Side-chain variants of a minibinder against Streptomyces coelicolor acylphosphatase

This site on the acylphosphatase from Streptomyces coelicolor asks a binder to handle two kinds of chemistry. A helix exposes aromatic and aliphatic side chains between charged ones, while the glycine-containing loop beside it offers largely backbone, whose polar groups need hydrogen-bond partners once water is displaced. All structures and binding outcomes here are computed predictions, with no assay behind them.

The target sequence is: MSEDVRLVAWVRGQVQGVGFRWFTRARALELGGMSGFALNLGDGRVQVVAEGPRERCEGLLEWLRGDDTPGRVDGVTEIWDTPRGGYEGFAIR

The starting binder, with 77 residues in three helices, is: DQDEIDEEIVESLEEAVEEIVKSENGSTPRHLRTYKRIIRRYMRTMNPAHKRILRRLLRKLEAKEKKLEKEEAEAAQ

Predicted complex (target, then binder):
């Protein structure tokens, strides 16, 4: 049985200004069952927070590491945590 | 319900393409071909109204791709 989890991922590379956050949102909506956000960080990384069933969040993480992302992903660091709640949909911040 | 999700996806793709087209140095022609492939994949399962919007996005990406290819050719001379 899947339980809701919290994924926090930091994406390095050429990932700002290339539509990365918006494509991430599209993928999250397509997978379904998640809420959270994608945020451009001041150091050039993108932070992705997703809460939902583990298999859905794992699917999003796999996508972030794959070949179908915009730009160029040089690496993804992630942590897993318990859900905090309070998100409506998947936002771009 | 699926149409509502698809509408949100389309809106997200519209924003993505707007950001891509406005960027001066964020994408190569190869990137743009990848973005077109991604958008075509979404189109396959969407209703006609959403497909029409996504075709418009594809035309914008194609125009930028051709512009960048011309710029690359001129720079190589």
């Amino acid at each position: 049985m899947s339980e809701d989890v919290r994924l926090v991922a930091w994406v390095r590379g050429q990932v700002q200004g290339v539509g990365f956050r918006w494509f991430t949102r599209a993928r999250a909506l397509e997978l379904g069952g998640m809420s959270g956000f994608a945020l451009n960080l001041g150091d050039g990384r993108v932070q992705v927070v997703a809460e939902g069933p583990r298999e859905r969040c794992e699917g999003l993480l796999e996508w972030l590491r794959g070949d179908d992302t915009p730009g160029r992903v040089d690496g993804v660091t992630e942590i897993w945590d318990t859900p905090r709640g309070g998100y409506e949909g998947f936002a771009i911040r | 319900d699926q149409d509502e999700i698809d509408e949100e996806i389309v809106e997200s793709l519209e924003e993505a393409v707007e950001e891509i087209v406005k960027s001066e140095n964020g994408s190569t022609p190869r990137h743009l071909r990848t973005y077109k492939r991604i958008i075509r994949r979404y189109m396959r399962t969407m209703n006609p109204a959403h497909k029409r919007i996504l075709r418009r996005l594809l035309r914008k990406l194609e125009a930028k791709e051709k512009k960048l290819e011309k710029e690359e050719a001129e720079a190589a001379q």

The binder's first helix lies along target W22, F23, R25, A26 and L29 and reaches the loop around target G17. Its second helix covers target F23 from another side and meets a second loop, from target D68 to G71. Each mutant is made from the best design so far, the incumbent, and compared with it.

The first mutant is I9->A + E19->L. Binder I9 rests on target L29 and E30, while binder E19 hydrogen-bonds to the backbone of target G17 and pairs with target R21. The edits are predicted to impair binding severely, and the binder can no longer be placed reliably. Alanine gives up nonpolar surface and leucine can make neither polar interaction, so either could be responsible.

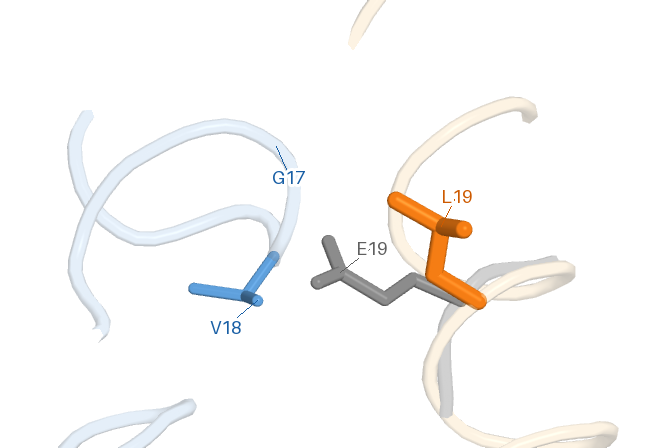
Binder E19->L near target G17 and V18, with the old binder laid onto the new pose, the old side chain gray, the new one orange and target residues blue. The close-ups each come from a single predicted structure, whose polar contacts are dashed; the discussion ignores those that don't recur across predictions.

Next comes E8->M + G26->N. Binder E8, in the first helix, forms a salt bridge and a backbone hydrogen bond with target R25 and touches L29; binder G26, in the following loop, bonds through its backbone to target Q14. Predicted binding improves slightly, and this becomes the incumbent. M8 keeps only the L29 contact, and N26 preserves the backbone bond. Methionine may suit the neighbouring leucine, though the two edits cannot be separated.

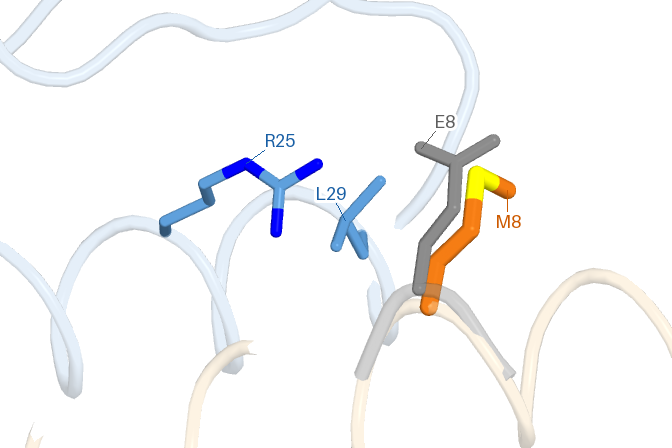
Binder E8->M beside target R25 and L29.

S27->N + N47->D changes two binder loop residues with no lasting target contact. Predicted binding is essentially unchanged, and the incumbent stays. N27 grazes target V18 and G71 while D47 remains uninvolved, so both positions seem peripheral.

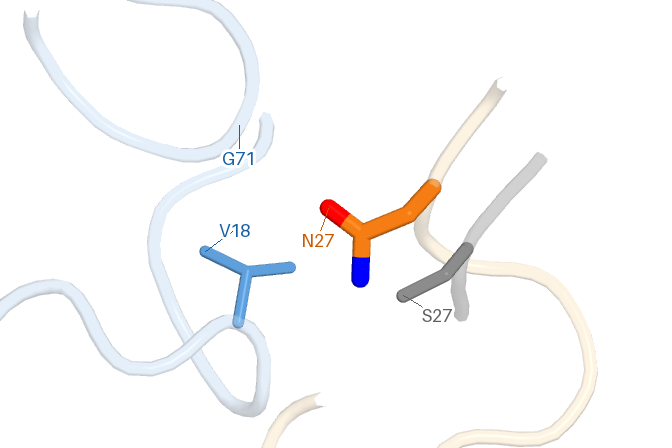
Binder S27->N with target V18 and G71.

In I20->V + N25->K, the isoleucine sits late in the first helix against target V18, and the loop asparagine has no steady partner. The prediction hardly moves, and neither edit is kept. Valine still reaches V18, suggesting that the missing carbon is dispensable, and K25 finds no partner here.

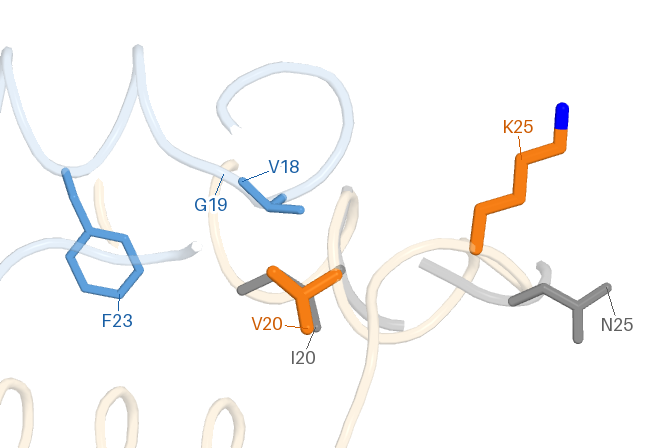
Binder I20->V + N25->K with target V18, G19 and F23.

E15->M + R41->N involves both contacting helices. Binder E15 lies on target W22, and binder R41 pairs with target E30 while sitting near the like charge of target R27. Modelled binding stays level, leaving the incumbent in place. M15 still covers the tryptophan, and N41 lets go of the target. Losing an attraction and a repulsion together may roughly cancel.

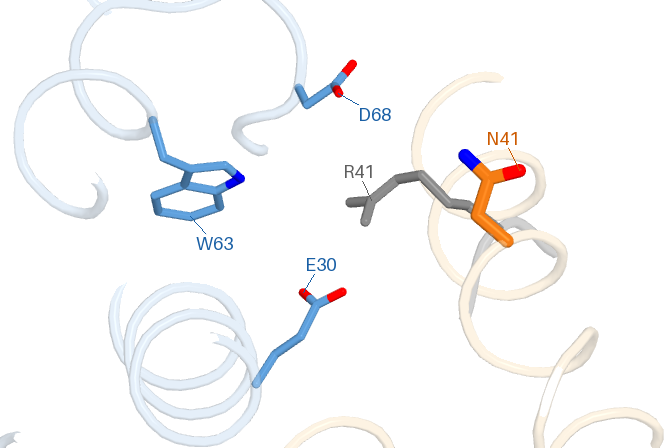
Binder R41->N with target E30, W63 and D68.

I9->E + S12->V alters adjacent turns of the first helix, where I9 meets target L29 and E30 and S12 fits against target W22 and A26. Binding is predicted to suffer greatly, and no trustworthy pose emerges. Glutamate would bring negative charge up to target E30, and valine may crowd the serine's space.

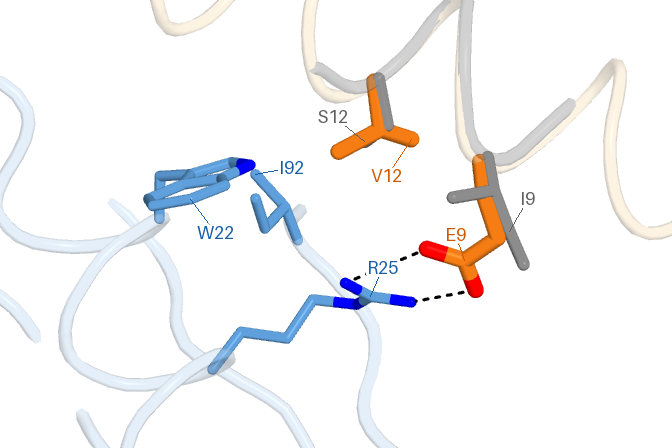
Binder I9->E + S12->V with target W22, R25 and I92, the old binder laid onto the new pose.

S12->M + E15->L replaces two binder residues that both touch target W22. The pair is predicted to impair binding heavily. Both new side chains still meet W22, but M12 trades target A26 for R25, and binder Y35 loses its bond to the backbone of target G71. Perhaps the longer residue at position 12 shifts how the binder sits.

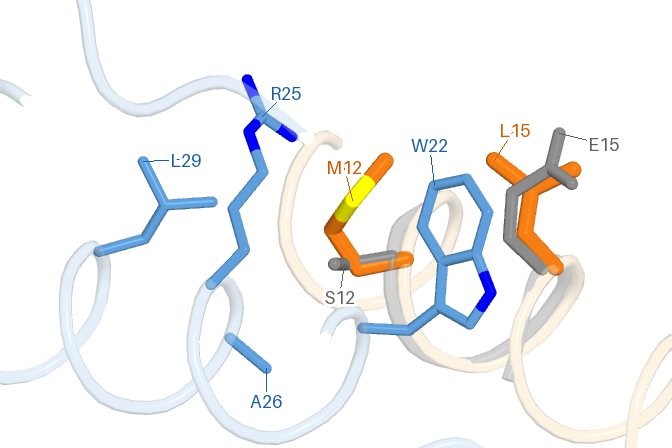
Binder S12->M + E15->L with target W22, R25, A26 and L29.

The next mutant is S23->L + Y35->W. Binder S23, in the loop, skims target G17; Y35, in the second helix, lies against target F23 and P70 and bonds to the G71 backbone. Predicted binding falls sharply. L23 makes no lasting contact, and W35 touches target V18, F23 and P70 but forms no hydrogen bond. A bulkier ring that leaves backbone unpartnered could explain this, although the leucine may contribute.

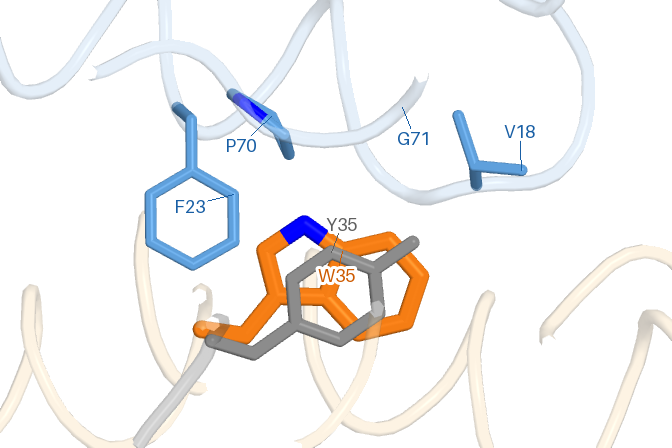
Binder Y35->W among target V18, F23, P70 and G71.

S12->M + L13->R edits the middle of the first helix, where S12 meets target W22 and A26 and L13 covers target F23 and A26. The predicted impairment is large, and the model settles on no dependable arrangement. Besides the added bulk at position 12, arginine would put a charge on a nonpolar patch.

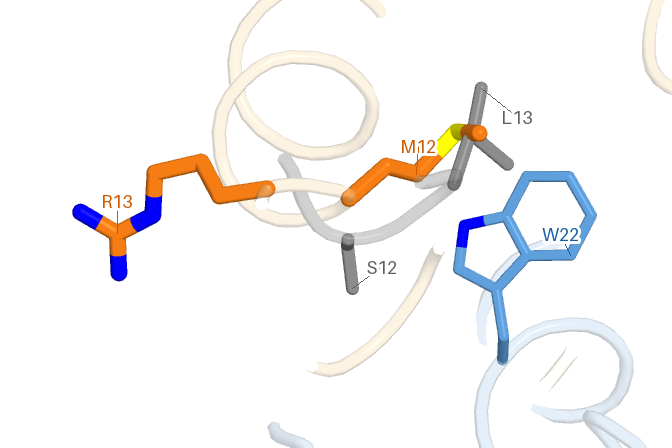
Binder S12->M + L13->R with target W22, the old binder laid onto the new pose.

S12->T + E24->P adds a methyl group to the serine facing target W22 and A26 and replaces a loop glutamate that has no steady contact. This is predicted to impair binding clearly, though less than the earlier position 12 mutants. T12 keeps both contacts and bonds to target R25, but binder Y35 again loses its backbone bond. Even a methyl may displace the helix, or proline may strain the loop.

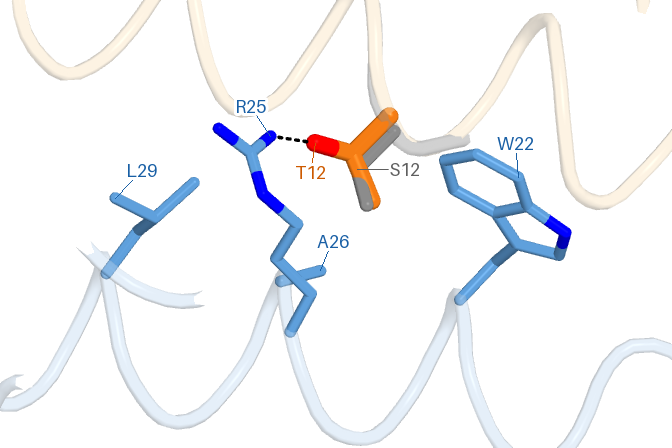
Binder S12->T with target W22, R25, A26 and L29.

S12->V + H31->S changes the same serine along with a second-helix histidine that hydrogen-bonds to target Q14. Computed binding is much weaker. V12 touches target W22, R25 and A26, and S31 loses contact. Binder A16 and I20 also come away from target F23 and V18, respectively. That fits a helix wedged out of place, with the lost histidine bond a possible further cost.

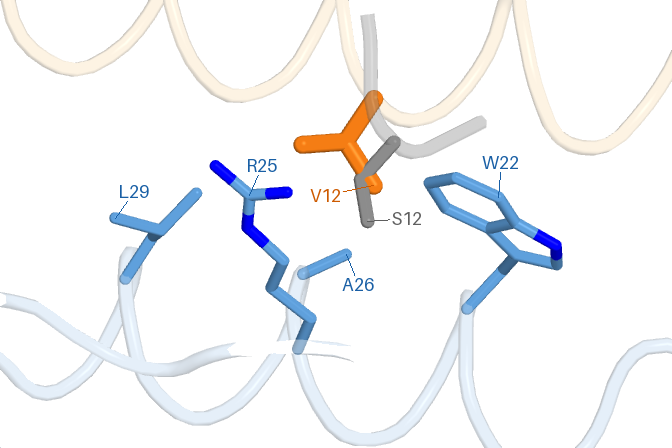
Binder S12->V with target W22, R25, A26 and L29.

S12->Y + E19->Y puts tyrosines where serine meets target W22 and A26 and where glutamate bonds to the backbone of target G17. The model predicts a severe loss of binding and leaves the pose uncertain. The first ring probably lacks room, and the second is unlikely to reproduce a carboxylate's hydrogen bonding.

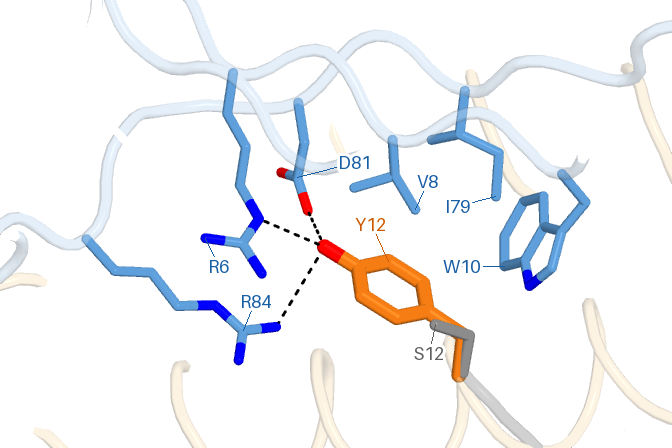
Binder S12->Y with target R6, V8, W10 and I79, the old binder laid onto the new pose.

N25->K + Y35->Q returns to the free loop asparagine and to the tyrosine that meets target F23, P70 and G71. The edits are predicted to improve binding clearly, and both join the incumbent. Q35 still touches F23 and P70 and now bonds to the backbones of target V18 and P70. K25 brushes target Q16 to V18, while binder E19 and N26 gain bonds to the backbones of target G19 and Q16, respectively. Glutamine's flexible amide, both donor and acceptor, seems suited to linking the two target loops. Since K25 appeared earlier in a neutral mutant, Q35 is the likelier cause, though it is never tested alone.

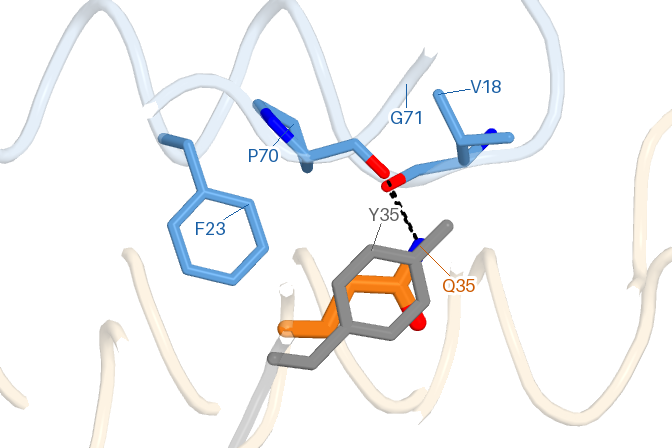
Binder Y35->Q among target V18, F23, P70 and G71.

M43->A + E62->D changes residues in the binder's second and third helices, neither in steady contact with the target. A slight improvement in binding is predicted, and both are kept. The new residues also stay off the target. Binder K25 gains a hydrogen bond to target Q16, but the contacts do not explain how these edits help.

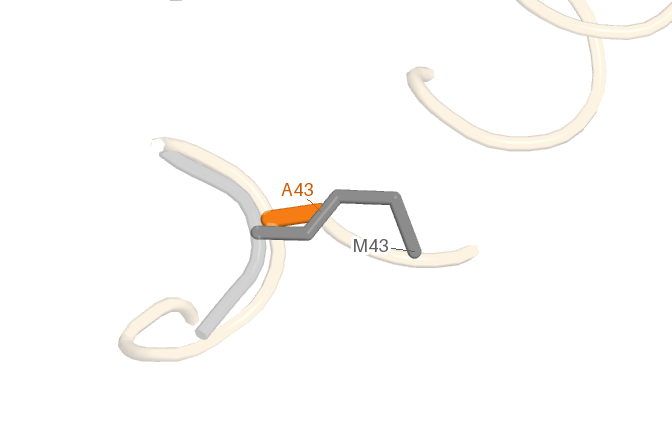
Binder M43->A, with no target residue close enough to draw.

That mutant is the best overall, carrying E8->M + N25->K + G26->N + Y35->Q + M43->A + E62->D. It is predicted to bind far better than the start, with a confidently modelled interface.

Its sequence is: DQDEIDEMIVESLEEAVEEIVKSEKNSTPRHLRTQKRIIRRYARTMNPAHKRILRRLLRKLDAKEKKLEKEEAEAAQ

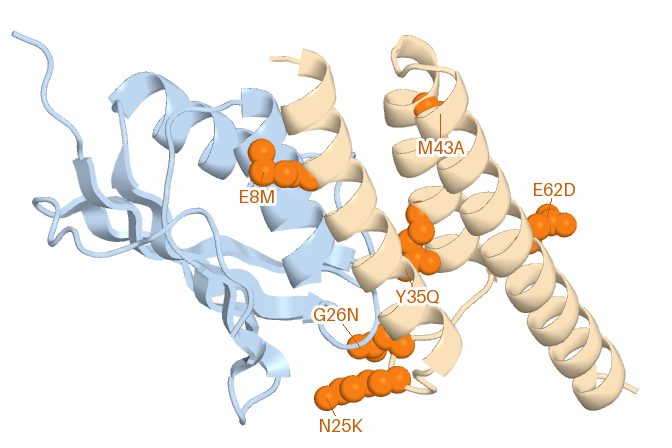
The whole final complex, with the target pale blue, the binder pale orange and side chains that differ from the start as orange spheres.

The predictions favor a close-fitting nonpolar face against the target helix: binder M8 and I9 on target L29, A16 on target W22, and L13, A16, I38 and I39 around target F23. Binder position 12 appears to need a small residue, since every mutant enlarging the serine fares worse, although each carries a second edit. Toward the target loops they favor hydrogen-bonding side chains, with binder E19, N26 and Q35 engaging backbone and H31 and K25 meeting target Q14 and Q16. At the rim, binder R37 pairs with target D68, and R41 and Y42 meet target E30, though position 41, like 15 and 20, tolerates the replacement tried. As far as paired edits can show, the things to avoid are bulk at binder position 12, charge at 9 or 13, a shortened side chain at 9, leucine or tyrosine at 19, and tryptophan at 35.